# Editing a nanobody against ribosomal protein bS6

The starting design was a nanobody that laid its three binding loops (CDRs) across a β-sheet of the target, small ribosomal subunit protein bS6 from Nitrospirota. All structures and binding outcomes described here are computational predictions, not measurements.

Target sequence: MNFYETAVILNPNSSENEMKSAIDKISSLITSNGGEILKIDNWGKRKLSYELNKQKYGLYIFFLFRSPAGTIRKIEDYFKVYDIVVKFLVIRLSKPQIATIPKNLFGDAPVNPDDINKVKEG

Starting nanobody: QVQLVESGGGLVQPGGSLRLSCAASGFNFRLAAIGWYRQAPGKQRELVARFFPLGGTEYADSVKGRFTISGDNAKNTVYLQMNSLKPEDTAVYYCNAQVFGSGFSGGGYDYWGQGTQVTVSS

Here is the predicted structure of the unmutated complex.
């Protein structure tokens, strides 16, 4: 089991329902392949410093999760063909980075999945 | 351990330019939101500009069109190009990193540099 972060840029013209479906699909891909979601942050629409697939904006979603290493290939393969995903980055956390994760994300209290999918005010 | 080292501050005349640098270490630079806040004497610290993973940006209204934030993943460095400087831009400028997975946005998991003074005066 390794810890991973992924930043995902979704099509900025996506509806709230399309965004929620994408988050749920990505989450299900992780959990059905032996992973556990620790945190999902919805950073909303952000202006890009250059065009990305002719878009000047992107919808930013971040996932913090742990999984077997083999799950990452499946996630990345999915991102490459999922039309709503414009760009992504998956990075494995090091031991010092893992130590910075708030302990309440590891199950000191139940995590409500509905709260994970909400847009983060920032 | 996270380190943020600012440089490039100084004294400049109105209408002049400065380029601030923030060299970062101790976290996944490519997955952090890194930017600049400033604090003038007697004022609250305020966001100036923020660089997001995969090229997203955010600017305070007061600096739009004059300041440009950029990142260099190879050097783990964020730059703030400040053009058309005004006396009201005089402040201590702080580099800030919001590292995903350690809590960000209003949490105690923000990391701050020591600040660099920018003074705009004749």

Residues are numbered sequentially along each chain, without an antibody numbering scheme. In CDR1, Leu31 rested against the target's Glu5, Ala7, Leu89 and Ile91. CDR2 covered target Trp43 and Tyr60, hydrogen-bonded along the Lys47–Ser49 stretch, and set Leu54 against a largely nonpolar patch. In CDR3, Phe100 lay near the target's Phe62 and Leu64.

Every edit below was made in the nanobody. Each mutant was compared with the parent sequence, meaning the best design up to that point.

## Arg30 to Tyr, Phe52 to Trp

This mutant scored below the parent sequence. Arg30 had leaned on target Leu89, and Phe52 on target Trp43, Arg46 and Tyr60. Tryptophan may have been too large for that space, but the mutant could not be placed reliably on the target, leaving the cause open.

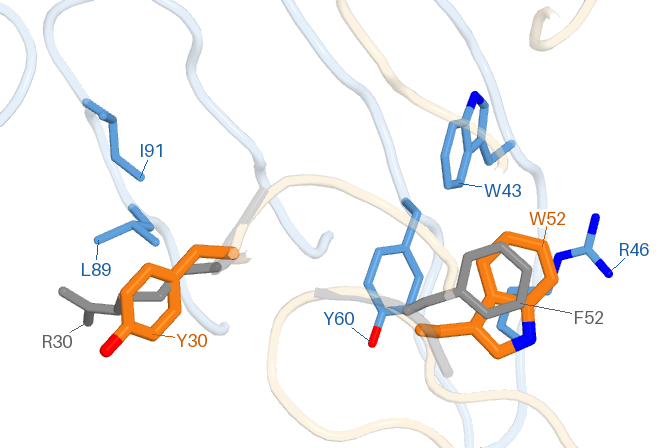
Arg30 to Tyr and Phe52 to Trp near target Trp43, Tyr60 and Leu89, with old side chains gray, new ones orange and target residues blue. Here and below, any dashes link polar atoms that lie close in one sampled model; some don't hold up in repeat predictions, and the text doesn't count them.

## Pro53 to Leu, Gly101 to Phe, Tyr109 to Phe

The predicted effect was negative. Pro53 had touched target Phe62 and made a backbone hydrogen bond to target Tyr60, Gly101 had grazed the surface, and Tyr109 had met target Pro102. No dependable pose emerged. Replacing proline and glycine changes backbone preferences, which could have reshaped both loops.

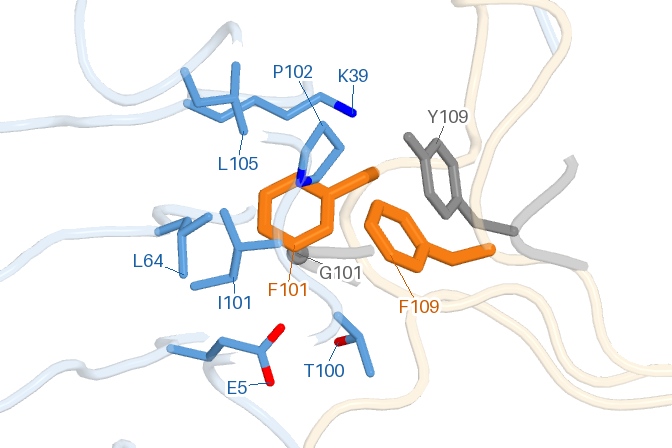
Gly101 to Phe and Tyr109 to Phe, overlaid on the earlier pose near target Glu5, Leu64 and Pro102.

## Ala33 to Ser, Pro53 to Ile, Glu58 to Leu

These edits were predicted to be deleterious. Ala33 had touched target Trp43, and Glu58 had formed a salt bridge with target Arg46, which leucine cannot make. That loss or the removal of proline might explain the result, although the mutant's placement was uncertain.

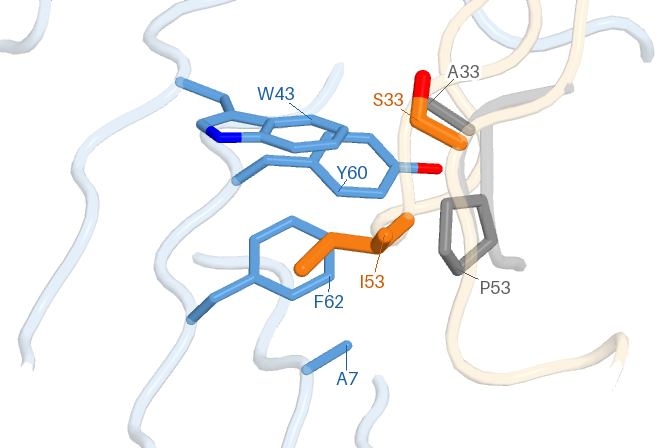
Pro53 to Ile and Ala33 to Ser, overlaid on the earlier pose beside target Trp43, Tyr60 and Phe62.

## Phe27 to Leu, Gly56 to Asp, Ser105 to Glu

The mutant scored below the parent sequence and lacked a trustworthy pose. Phe27 had only brushed target Gln97, and Ser105 had no stable partner. Gly56 had hydrogen-bonded through its backbone to target Tyr60, so aspartate may have crowded a close approach.

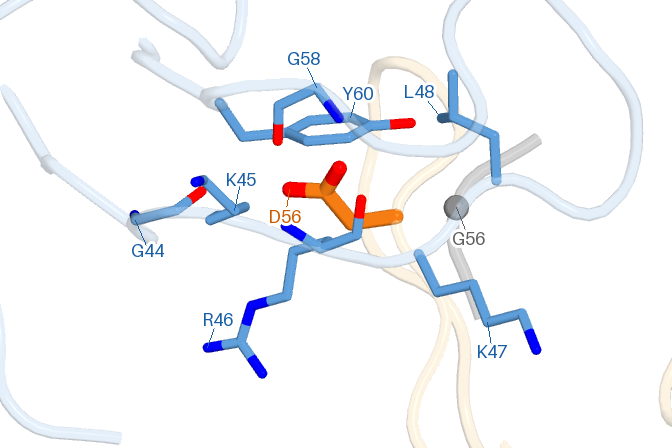
Gly56 to Asp, overlaid on the earlier pose near target Arg46, Lys47 and Tyr60.

## Leu31 to Arg, Gly101 to Glu, Phe104 to Ile

Together these were predicted to be damaging. Arginine brought charge to the mostly nonpolar site of Leu31, while glutamate added an acid near target Glu5. Either could have been costly, as could changing Phe104's contact with target Asp41, but no reliable structure distinguished them.

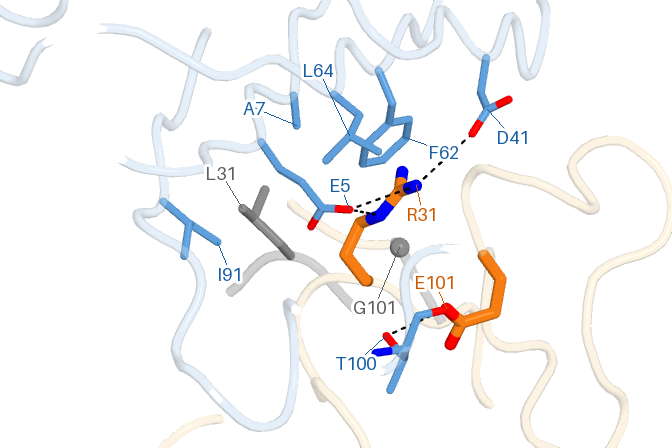
Leu31 to Arg and Gly101 to Glu near target Glu5, Ala7, Asp41 and Ile91.

## Leu54 to Phe, Phe100 to Tyr, Ser102 to Leu

This combination was predicted to be advantageous and became the parent sequence. Phe54 kept leucine's contacts with target Ala7, Ile9 and Lys87–Leu89, and gained a backbone hydrogen bond to target Tyr50.

Tyr100 retained contact with the target's Glu5, Phe62 and Leu64 and reached its Leu93 and Ile101. It also hydrogen-bonded to target Thr100 and the backbone of target Gln97, and through its own backbone to target Lys39. A ring tipped with a hydroxyl plausibly suited this nonpolar site with a polar rim.

Where Ser102 had scarcely reached the target, Leu102 lay against target Trp43 and made a backbone hydrogen bond to target Asp41. Elsewhere, Ala33 lost its contact, and Arg50 no longer sat close to the like-charged target Arg46. No single edit could be credited with the gain.

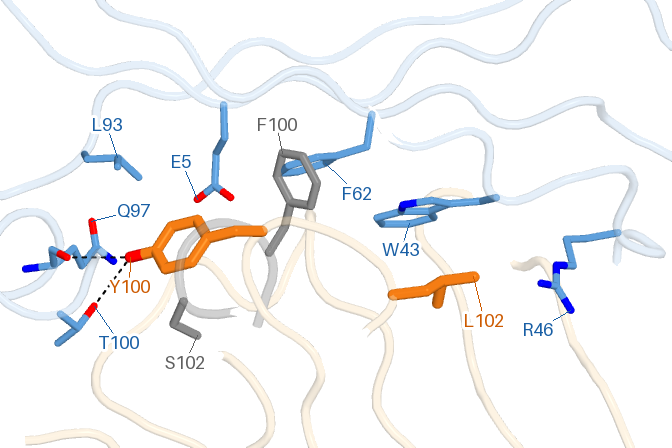
Phe100 to Tyr and Ser102 to Leu among target Trp43, Leu93, Gln97 and Thr100.

## Phe54 to Tyr, Gly101 to Ala

The predicted effect was strongly negative, and the pose was unresolved. Tyrosine may have buried an unpaired hydroxyl in the patch around target Ile9. Alternatively, even a methyl group may have been too much at Gly101, which had skimmed target Asp41, Trp43 and Phe62.

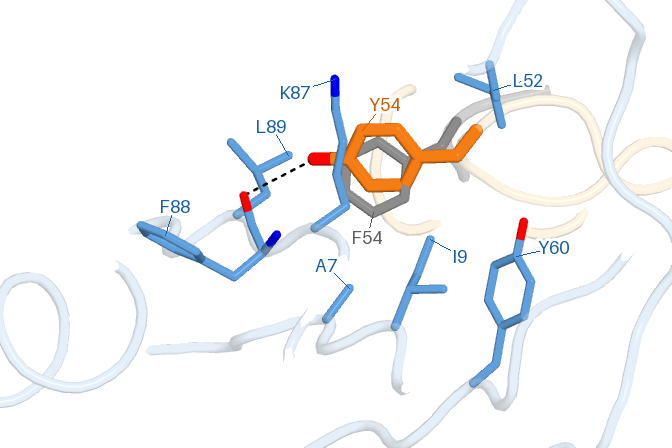
Phe54 to Tyr beside target Ala7, Ile9, Phe88 and Leu89.

## Leu31 to Phe, Gly55 to Lys, Tyr109 to Phe

This mutant scored far below the parent sequence, without a credible position on the target. Phenylalanine may have overfilled Leu31's site, and lysine may have disturbed Gly55's backbone hydrogen bonds with target Ser49. Position 109, previously against target Pro102 and Leu105, also lost its hydroxyl.

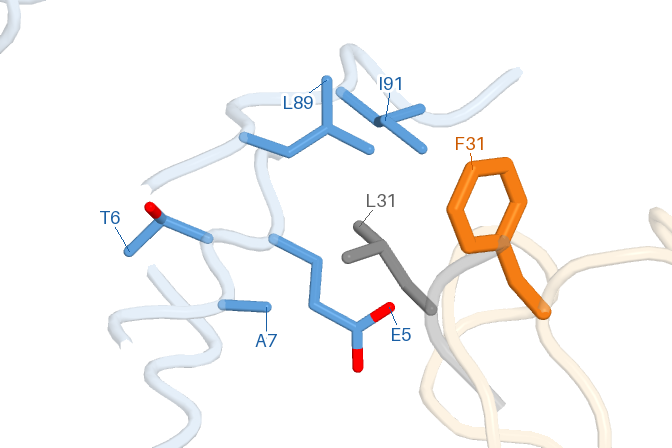
Leu31 to Phe near target Glu5, Ala7, Leu89 and Ile91.

## Gly101 to Ile, Tyr109 to Met

The pair was predicted to be deleterious. It put a branched side chain where glycine had skimmed the sheet and removed the ring beside target Pro102. With the pose uncertain, crowding and lost packing were both possible explanations.

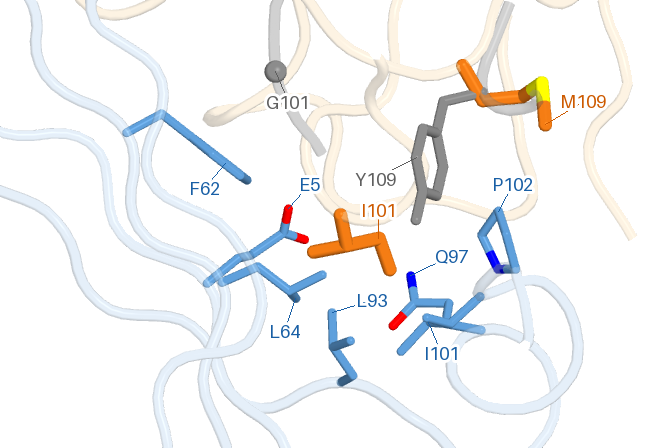
Gly101 to Ile and Tyr109 to Met, overlaid on the earlier pose near target Phe62, Leu64 and Pro102.

## Asn28 to Ser, Phe52 to Leu

These edits were predicted to be highly damaging, and no convincing complex resulted. Asn28 had hydrogen-bonded to target Glu5 and Gln97, which the shorter serine might not reach. Leucine removed the aromatic face that had met target Trp43, Arg46 and Tyr60.

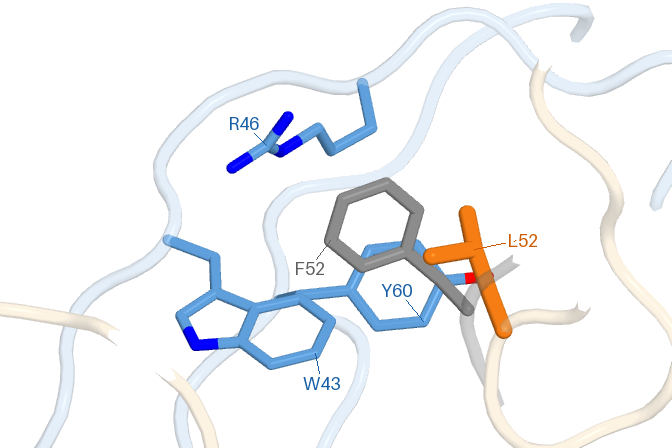
Phe52 to Leu beside target Trp43, Arg46 and Tyr60.

## Phe27 to Gly, Gly101 to Lys

The mutant scored far below the parent sequence and had no well-defined pose. Neither original residue had done more than brush the target. Phe27 may instead have supported CDR1 internally, while Gly101 may have allowed a tight fit or an unusual backbone turn.

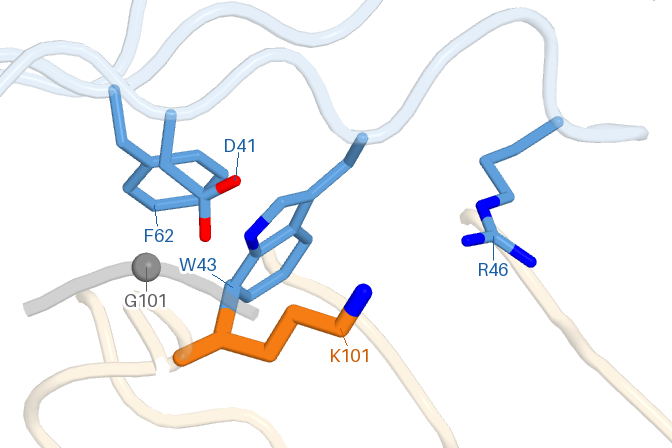
Gly101 to Lys near target Asp41, Trp43, Arg46 and Phe62.

## Thr57 to Ile, Phe104 to Ile, Gly107 to Ser

The predicted effect was positive, and these edits were carried forward. Ile57 preserved threonine's backbone hydrogen bond with target Lys47 and added packing along target Lys47, Leu48 and Ser49. Position 104 had no persistent contact before or after, Ser107 began to graze target Lys39 and Pro102, and Tyr100 lost contact with target Phe62. Isoleucine's nonpolar, strand-favoring side chain at 57 was a plausible contributor, though it was not tested alone.

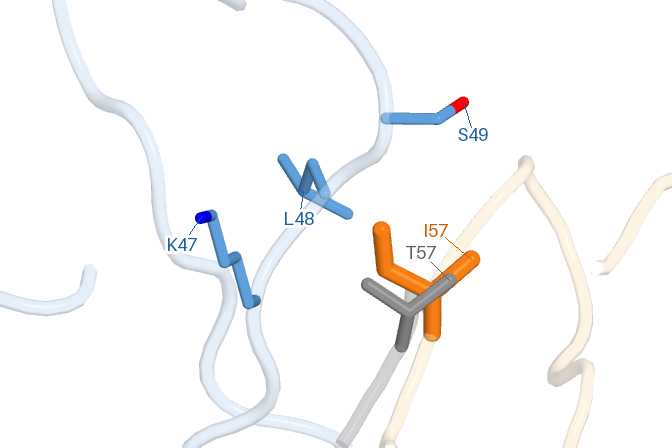
Thr57 to Ile alongside target Lys47, Leu48 and Ser49.

## Gly101 to Gln, Tyr111 to Asp

This pair was predicted to be strongly deleterious. Both positions lost their faint contacts and the nanobody shifted. Pro53 left target Trp43, while Tyr100 lost both its contact with target Leu93 and its hydrogen bond to target Gln97. Peripheral residues had apparently helped position the central ones.

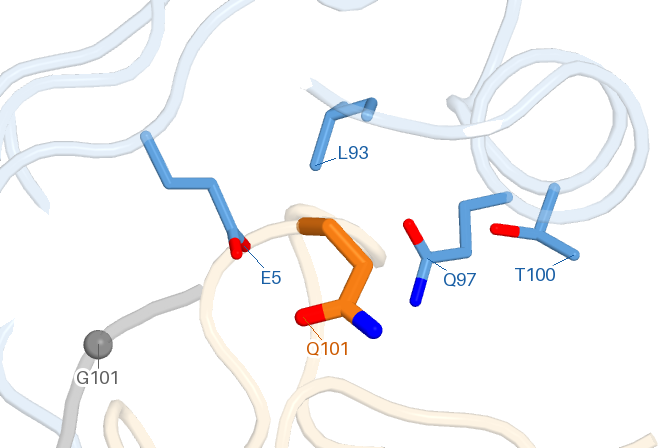
Gly101 to Gln, with the old nanobody overlaid on the new pose near target Glu5, Leu93, Gln97 and Thr100.

## Gly26 to Leu, Ile57 to Tyr

The mutant scored below the parent sequence. Tyr57 kept isoleucine's contacts, and Leu26 only brushed target Pro96 and Gln97, so the added bulk gained little. Tyr100 lost some packing against target Thr100, but the contacts gave no clear explanation.

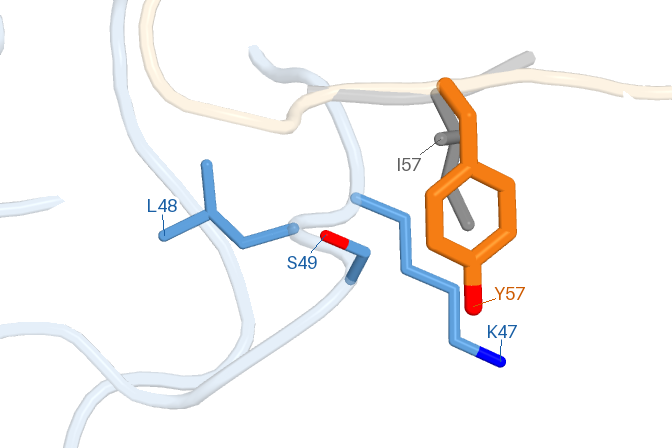
Ile57 to Tyr alongside target Lys47, Leu48 and Ser49.

## Phe52 to Leu, Phe54 to Leu, Tyr111 to Ser

The predicted effect was strongly negative. Leu52 no longer reached target Arg46, Leu54 kept the same partners, and Ser111 lost a light contact with target Thr100. The pose shifted, costing Asn28 its hydrogen bonds to target Glu5 and Gln97. The smaller side chains may have seated the nanobody less securely.

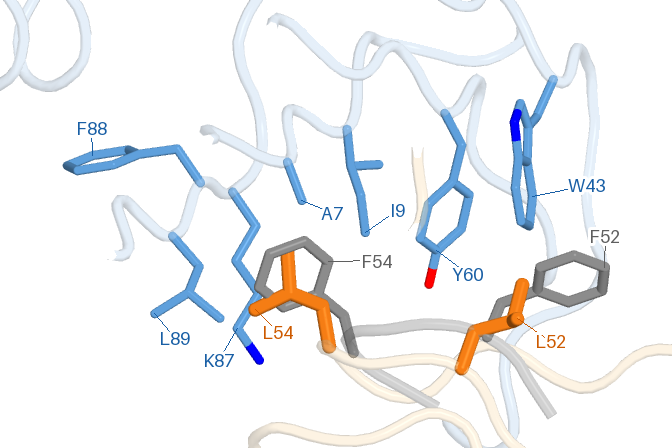
Phe54 to Leu and Phe52 to Leu near target Ile9, Trp43, Tyr60 and Leu89.

## Gly103 to Arg, Asp110 to Glu

These edits were predicted to be beneficial and were kept. Neither position held a lasting contact with the target before or after, so direct interactions did not explain the gain. An effect on CDR3's shape was possible.

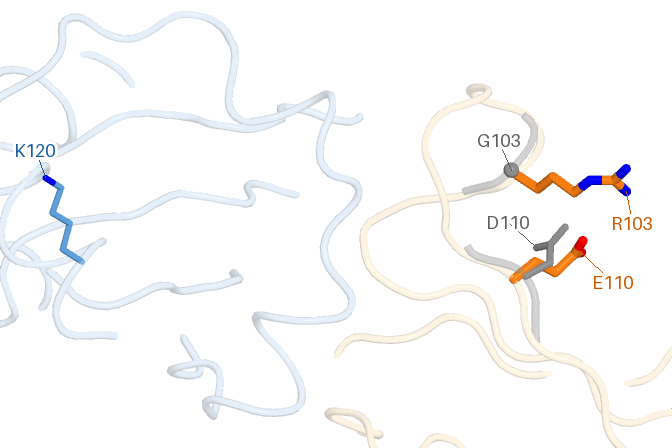
Gly103 to Arg and Asp110 to Glu, shown with target Lys120.

## The resulting design

The best design carried Phe54, Ile57, Tyr100, Leu102, Arg103, Ile104, Ser107 and Glu110. It scored far above the starting design, with moderate confidence in its modelled interface.

Final nanobody: QVQLVESGGGLVQPGGSLRLSCAASGFNFRLAAIGWYRQAPGKQRELVARFFPFGGIEYADSVKGRFTISGDNAKNTVYLQMNSLKPEDTAVYYCNAQVYGLRISGSGYEYWGQGTQVTVSS

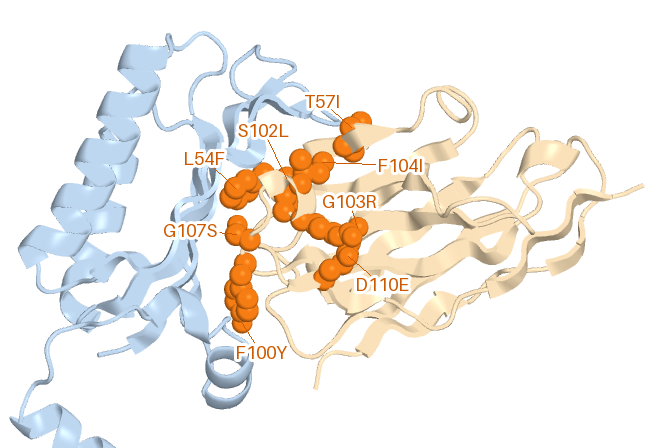
The final complex, with the target pale blue, the nanobody pale orange and side chains that differ from the start as orange spheres.

## What the predictions favor

Because edits came in groups, each preference is an inference. The predictions favored nonpolar nanobody side chains across the target's sheet: Leu31 by Ala7 and Leu89, Phe52 and Leu102 against Trp43, and Phe54 by Ile9. Ile57 suited the target's Lys47–Ser49 edge.

The favored designs also supplied polar partners. Nanobody Tyr100 and Asn28 hydrogen-bonded around target Gln97, and Glu58 paired with target Arg46. Pro53, Gly55 and Gly56 maintained CDR2's backbone hydrogen bonds.

The predictions argued against charge or extra bulk at nanobody position 31, a hydroxyl at 54, and replacing Phe52, Pro53 or Tyr109. Light contact did not make a position safe to edit: mutants that replaced Phe27, Tyr111 or, most often, Gly101 all scored below the parent sequence.